The target is a transcriptional regulator from Stenotrophomonas, or possibly one domain of it. Its binding site is formed by helices and short loops, where nonpolar side chains lie among exposed backbone groups and several charged residues.

The target sequence is: MPSQLAQPSTRQRFGNRLQVARKAMGLTQQQLGTRIGLEIDVAATRINRYERGVHDPDSETAQRLAKELGLPLAYLYSDNDILAEAILTFAKLPLESQEEALSLLKSLVNRQPGDKSPE

The binder is a nanobody, which starts as: DVQLVESGGGLVQAGGSLRVSCAASGRTSSILFMGWFRQAPGKEREFVAAIVLLGDYTYYADSVKGRFTISRDSAKNTVYLQMNSLKPEDTAVYYCAALRIGSGGTYDYRGSYSYWGQGTQVTVSS

The two are predicted to dock like this:
Amino acid sequence: MPSQLAQPSTRQRFGNRLQVARKAMGLTQQQLGTRIGLEIDVAATRINRYERGVHDPDSETAQRLAKELGLPLAYLYSDNDILAEAILTFAKLPLESQEEALSLLKSLVNRQPGDKSPE
Amino acid sequence: DVQLVESGGGLVQAGGSLRVSCAASGRTSSILFMGWFRQAPGKEREFVAAIVLLGDYTYYADSVKGRFTISRDSAKNTVYLQMNSLKPEDTAVYYCAALRIGSGGTYDYRGSYSYWGQGTQVTVSS
């Protein structure tokens, strides 16, 4: 792969997060692929192509990957790491706490600029 | 800035059981995975088990499936490895590891776990 200096594409971002999660779970590419229903003889190749950003999974396959890894699909596609962390943190909360967190976030959106400089 | 401390290692006879623990401290809210690895003298460190801290999904190496159980206590930021039906080949230093969400918009594409404990010795006598 060429240099990683440019911002990664959506495919590359998804693939990088997929690979990190798969390796953290101790799964080979073949194991992940077969667990989401791919045939054993193509499983490793397809997962490798997703991880390298060469091929997009369709939305249903992406859902199966996220479910198998115990991650929100939105995390895998999120635009930056702060948003990814927010998604994971929010997903850990029970419903009542999610409502409270959302309310707090909305109040921050409505805060007057005088509390800090616009950025 | 995650610190991991293992405990609970010891000497046990084959067929016996042992529970090891890993307490996490510091910036624990961004931890995505925790796992156990082991290393026998002169061998490579190998994966044992992992748990996703969202939803408690668990994964195991084939060599320990059915014998080992990973679990967690979210209130204490602690992960456990219950090891049953122990065999002499399970003898190793057991390391706890954690993967935190990457910061700054980049990931380390070559490594999964960023934080490691100091290890706890498990010795299974025949």

All structures and binding outcomes here are computed predictions, and none is measured by experiment. Residues are numbered sequentially along each chain, without an antibody numbering scheme.

At the start, the binder's CDR1 reaches from target Ala21 to Lys92. CDR2 covers target Met25 and the loop around Gly70, while CDR3 meets the helices bearing target Val20 and Leu88. Each trial mutates the running best, initially this starting design.

Consider Ala50→Met, which is predicted to worsen binding. Binder Ala50, in CDR2, rests against target Met25, and with methionine in its place the complex has no reliable modelled arrangement. The space beside Met25 may suit a methyl group and be too tight for a longer chain. Alanine stays.

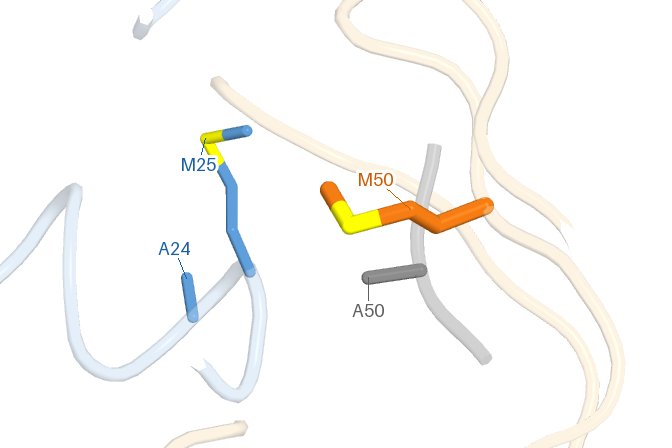
Ala50→Met beside target Ala24 and Met25, with the old side chain in gray, the new one in orange and target residues in blue. Throughout, dashed lines are the polar contacts of just the one model drawn; the discussion ignores those that don't recur across predictions.

Tyr59→Asp is expected to weaken binding greatly. This CDR2 tyrosine lies against target Met25, Leu27 and Arg35 and hydrogen-bonds to the backbone of Glu68. The variant cannot be placed with confidence, but aspartate plausibly gives up the ring's packing while bringing a charge close to nonpolar side chains. The mutation is dropped.

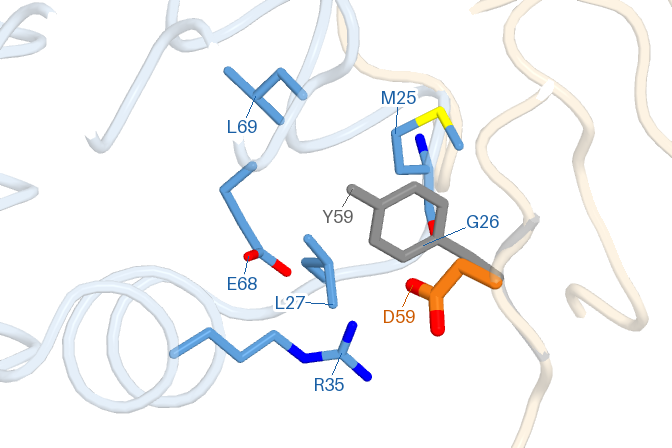
Tyr59→Asp, overlaid on the earlier design's pose, near target Met25, Leu27, Arg35 and Glu68.

Against the running best, Val52→Asn is predicted to give a better binder. Valine, in CDR2, simply touches target Met25 and Gly70. Asparagine keeps the Met25 contact and hydrogen-bonds to the backbone of target Leu69 and Gly70, while binder Leu54 gains contact with target Leu71. The amide probably helps by satisfying backbone groups that valine cannot pair with. Asn52 is carried forward.

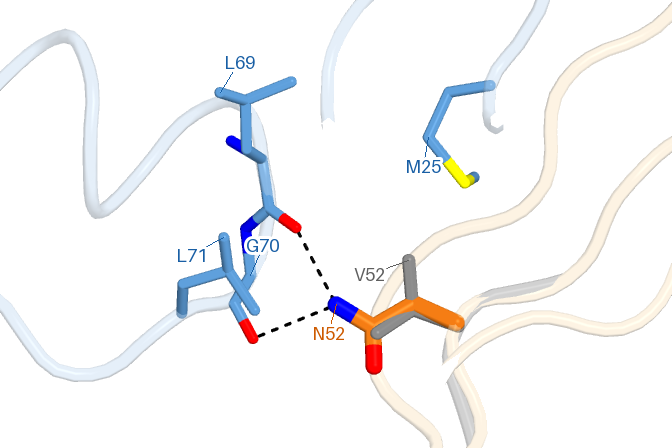
Val52→Asn with target Met25, Leu69, Gly70 and Leu71.

For Tyr57→Leu, the computed comparison with the running best comes out far worse. The CDR2 tyrosine lies over target Glu68 and Gly70, and the leucine variant has no dependable pose. A flat ring may cover the backbone around a glycine better than a branched side chain can. Tyrosine is retained.

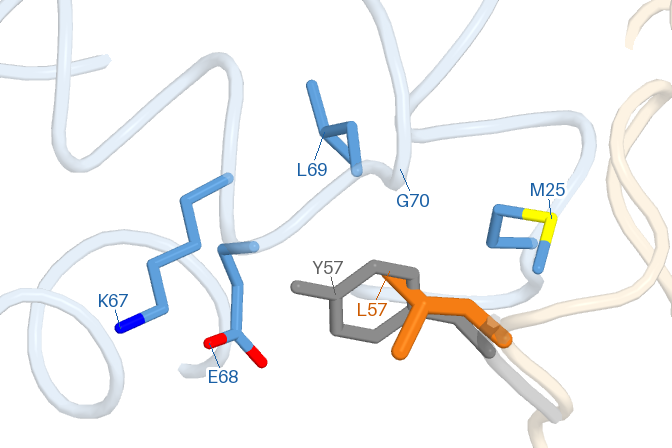
Tyr57→Leu beside target Met25 and the stretch from Lys67 to Gly70.

Consider Ser29→Phe, which is predicted to worsen binding sharply. Binder Ser29, in CDR1, makes a backbone hydrogen bond to target Lys92. Such a bond needs no particular side chain, so the bulky ring may instead disturb how the loop sits, although the variant's placement is too uncertain to show this. Serine stays.

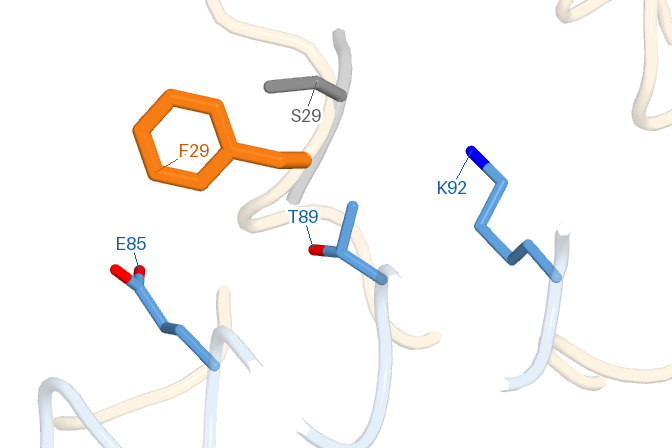
Ser29→Phe near target Glu85, Thr89 and Lys92.

Arg110→Gln is expected to improve binding. The CDR3 arginine only grazes target Val20, glutamine makes no lasting contact, and binder Ser30 loses its contact with target Glu85. These contacts do not explain the gain, which may be an indirect effect of removing a long, charged side chain. Gln110 joins Asn52 in the running best.

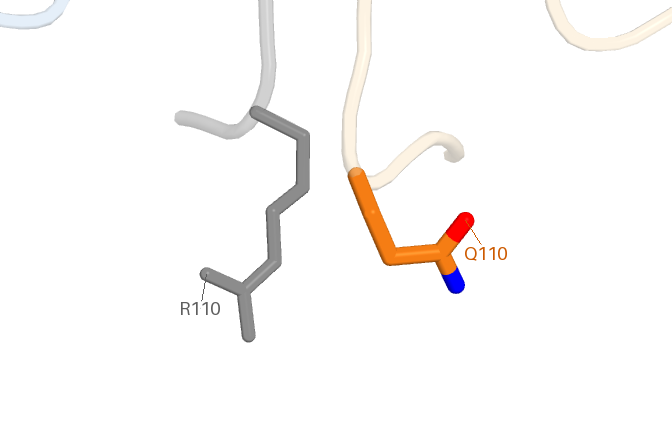
Arg110→Gln, with no target residue near enough to be drawn.

Against this new running best, Ser29→Phe is predicted to give a poorer binder. This time the contacts can be read: the backbone bond to target Lys92 survives, the ring meets target Thr89, and binder Ser30 gains a hydrogen bond to target Glu85. Nothing among them accounts for the loss, a reminder that added contacts need not improve a design. The mutation is again set aside.

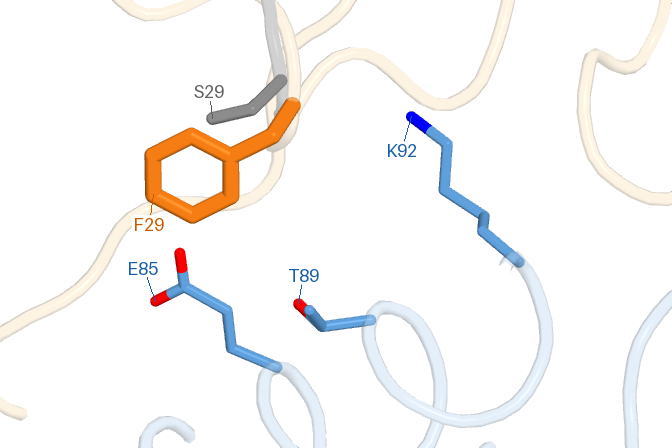
Ser29→Phe in the Gln110 design, with target Glu85, Thr89 and Lys92.

With Tyr59→Phe, modelled binding is worse than that of the running best. The ring still rests on target Met25 and Leu27, but removing the hydroxyl costs both the hydrogen bond to the Glu68 backbone and the contact with Arg35. This suggests that the position benefits from a polar group as well as from packing. The running best is unchanged.

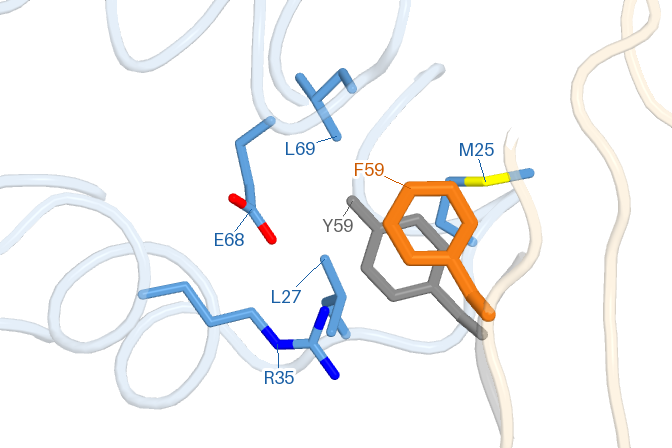
Tyr59→Phe among target Met25, Leu27, Arg35, Glu68 and Leu69.

Consider Leu32→Trp + Ser103→His, which is predicted to worsen binding greatly. Binder Leu32, in CDR1, sits against target Leu71, whereas Ser103, in CDR3, only brushes target Glu85. No trustworthy pose emerges for the variant. An indole crowding a leucine-sized space is a plausible cause, but the two mutations are not tested apart. Neither is kept.

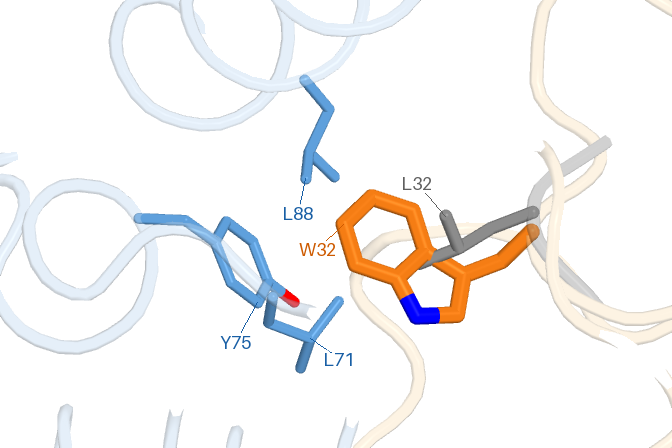
Leu32→Trp, overlaid on the earlier design's pose, with target Leu71, Tyr75 and Leu88.

Asp56→Gly + Tyr59→Asn is expected to improve binding. Position 56, in CDR2, has no stable target contact before or after. Asn59 keeps the packing against target Met25 and Leu27, and exchanges tyrosine's bond to the Glu68 backbone for hydrogen bonds to the Met25 backbone and to Arg35. Nearby, binder Asn52 shifts its packing from target Met25 to Gly70.

A neutral amide can both donate and accept hydrogen bonds, which may explain why it suits a place where aspartate and phenylalanine fare poorly. Glycine could also help by freeing the loop, and this trial cannot divide the credit. Both mutations are carried forward.

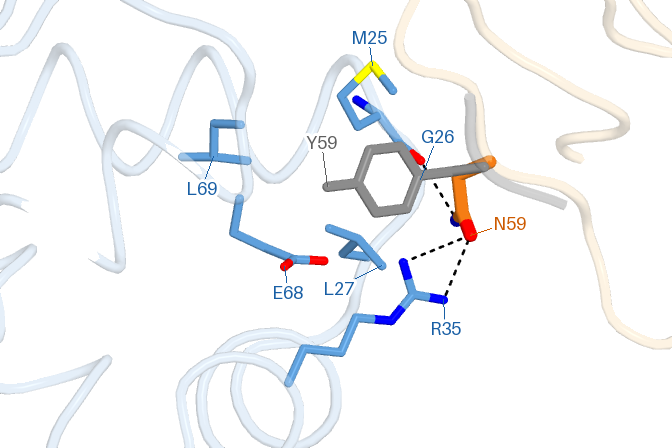
Tyr59→Asn near target Met25, Leu27, Arg35 and Glu68.

Against the running best, Gln110→Glu is predicted to leave binding about the same. Neither side chain holds a steady contact with the target, which probably explains why a negative charge is tolerated here. Glutamine remains.

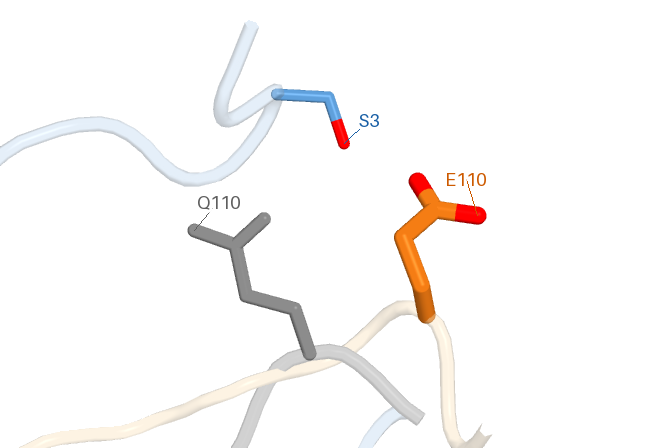
Gln110→Glu with target Ser3.

For Ser29→Phe + Gln110→Glu, computed binding falls far below that of the running best. The variant has no reliable placement, so the fate of the backbone bond from binder position 29 to target Lys92 is unknown. Since Glu110 alone changes little and Phe29 alone has twice been unfavorable, phenylalanine is the likely cause. The pair is discarded.

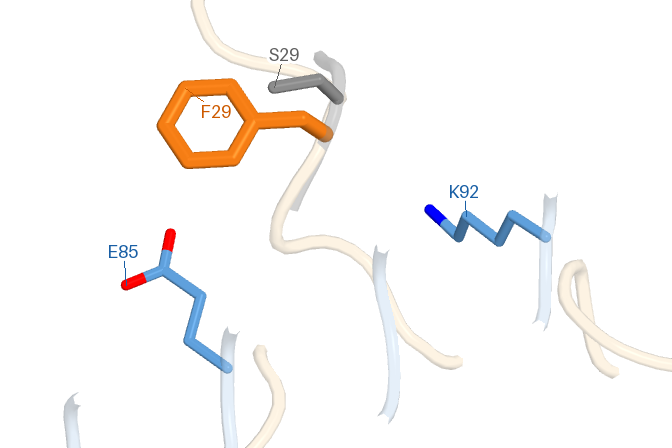
Ser29→Phe, overlaid on the earlier design's pose, beside target Glu85 and Lys92.

Consider Leu53→Glu + Ser114→Ala, which is predicted to leave binding much as it is. Neither original residue, in CDR2 and CDR3 respectively, engages the target steadily, and nor does the new alanine. Glu53 just reaches target Lys92, apparently too loosely for the opposite charges to matter. Neither mutation is adopted.

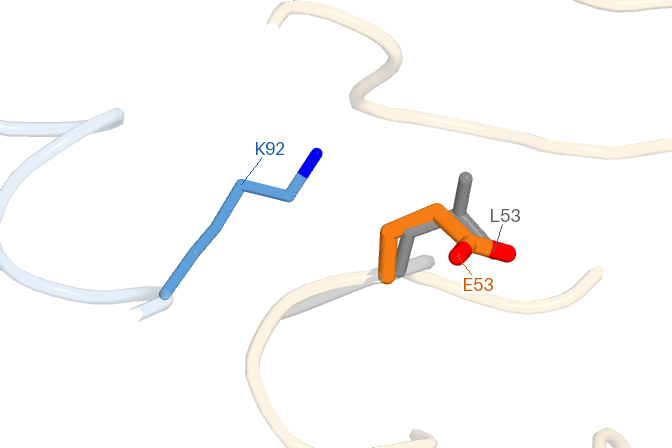
Leu53→Glu near target Lys92.

Thr28→Met + Phe33→Leu is expected to weaken binding greatly. Both lie in CDR1, where position 28 only skims target Lys92 with either side chain. Binder Phe33 spans target Ala21, Ala24 and Met25, while leucine no longer reaches Ala21. Poorer coverage of this nonpolar helix face is a reasonable explanation, though a contribution from Met28 cannot be excluded. The running best stands.

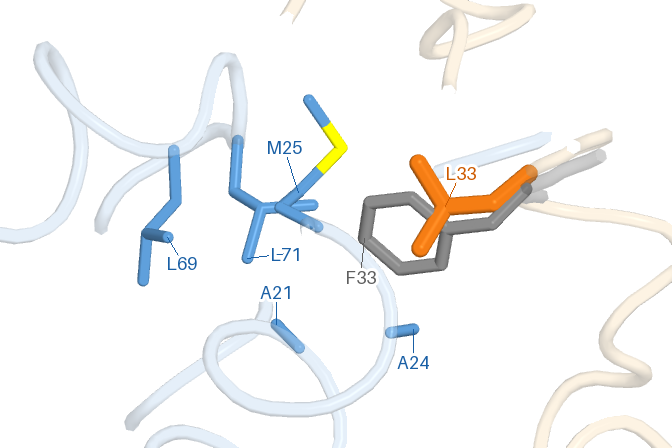
Phe33→Leu with target Ala21, Ala24, Met25, Leu69 and Leu71.

Against the running best, Phe33→Leu + Asn59→Met is predicted to give a far poorer binder. Both original residues touch target Met25, and the variant cannot be positioned with any certainty. Leucine offers less surface than the ring, and methionine cannot reproduce the amide's hydrogen bonds to target Met25 and Arg35. Either or both may be responsible, and both are dropped.

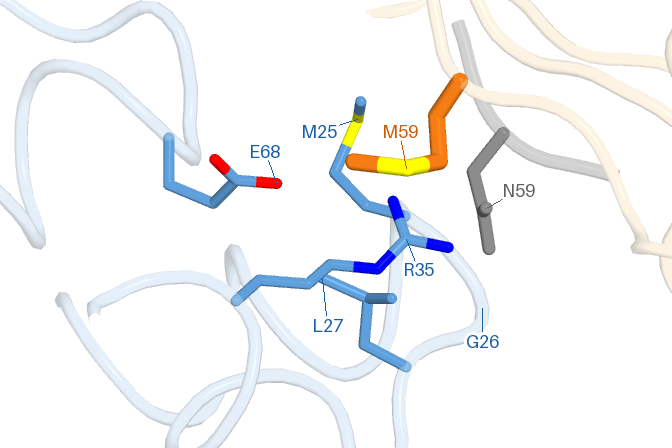
Asn59→Met beside target Met25, Gly26, Leu27, Arg35 and Glu68.

With Tyr109→Pro, modelled binding is roughly equivalent to that of the running best. The CDR3 tyrosine makes only glancing contact with target Asn16, and proline touches Asn16 and Gln19 just as lightly. Tolerance of so different a residue suggests that this position contributes little. Tyrosine stays.

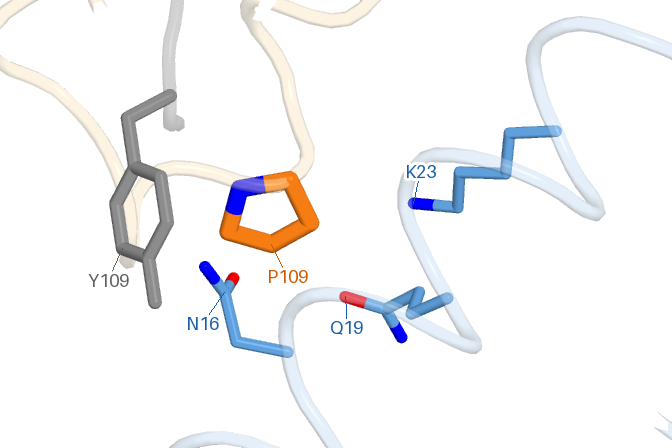
Tyr109→Pro, with the old binder overlaid on the new pose, near target Asn16, Gln19 and Lys23.

Consider Ile31→Val, which is predicted to make little difference to binding. This CDR1 residue hydrogen-bonds to target Lys92 through its backbone, and valine preserves the bond. Both side chains are β-branched and probably support the same loop shape. Isoleucine is retained.

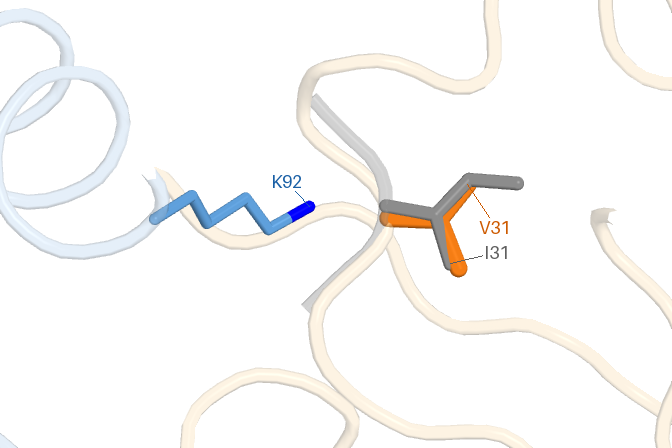
Ile31→Val with target Lys92.

Asn59→Tyr is expected to weaken binding. The restored tyrosine lies against target Met25, Leu27 and Arg35 but lacks asparagine's hydrogen bonds. Binder Asn52 moves its packing from target Gly70 back to Met25, and binder Leu32 loses contact with target Leu88. Because Gly56 is present in both designs, the comparison isolates a predicted benefit of Asn59 in this setting, plausibly from its polar bonds. Asparagine stays.

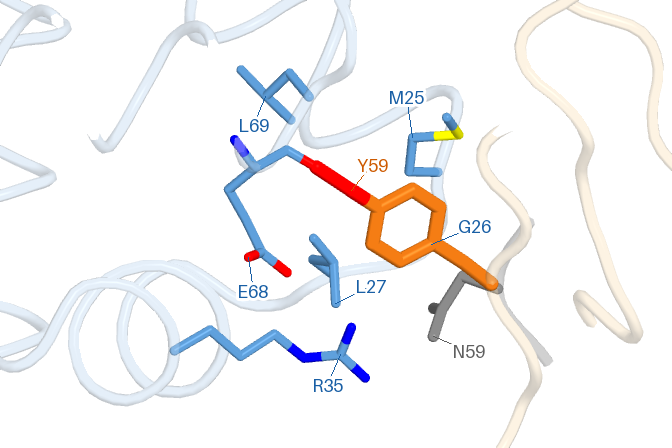
Asn59→Tyr near target Met25, Leu27, Arg35 and Glu68.

The best design overall carries Val52→Asn + Asp56→Gly + Tyr59→Asn + Arg110→Gln. It is predicted to bind far better than the starting nanobody, and its interface is modelled with confidence.

Its sequence is: DVQLVESGGGLVQAGGSLRVSCAASGRTSSILFMGWFRQAPGKEREFVAAINLLGGYTNYADSVKGRFTISRDSAKNTVYLQMNSLKPEDTAVYYCAALRIGSGGTYDYQGSYSYWGQGTQVTVSS

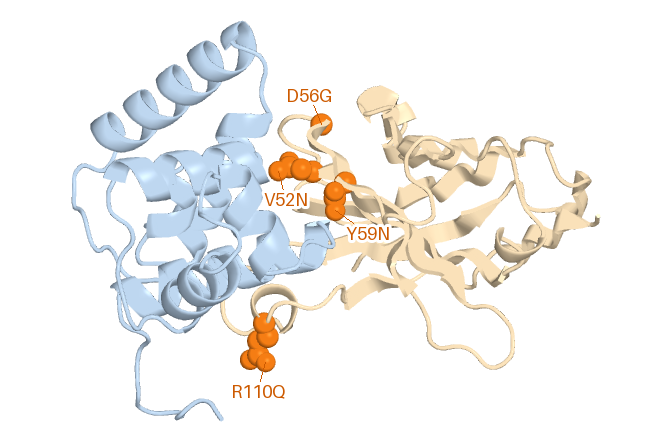
The whole final complex, with the target in pale blue, the binder in pale orange and the side chains that differ from the start as orange spheres.

The predictions favor a binder that surrounds target Met25 with well-fitted nonpolar groups and places neutral hydrogen-bonding side chains beside them. Binder Phe33, Ala50 and the framework residue Phe47 supply that packing. Asn52 pairs with the backbone of target Leu69 and Gly70, Asn59 bonds to target Arg35 and the Met25 backbone, and tyrosine is preferred to leucine at binder position 57, over target Gly70. Across the rest of the site, binder Leu32, Leu54 and Ile101 gather around target Leu88, while positions 29 and 31 hold target Lys92 through backbone bonds. At binder position 110, glutamine or glutamate is favored over arginine, for reasons the contacts leave open.

In the binder, the predictions disfavor added bulk at the small residues Ser29 and Ala50, and aspartate or an aromatic ring at position 59. Tryptophan at 32, leucine at 33 and methionine at 59 also warrant caution, though each appears only in a paired mutation. The substitutions tried at 31, 53, 109 and 114 change little, so those side chains appear to offer the most freedom.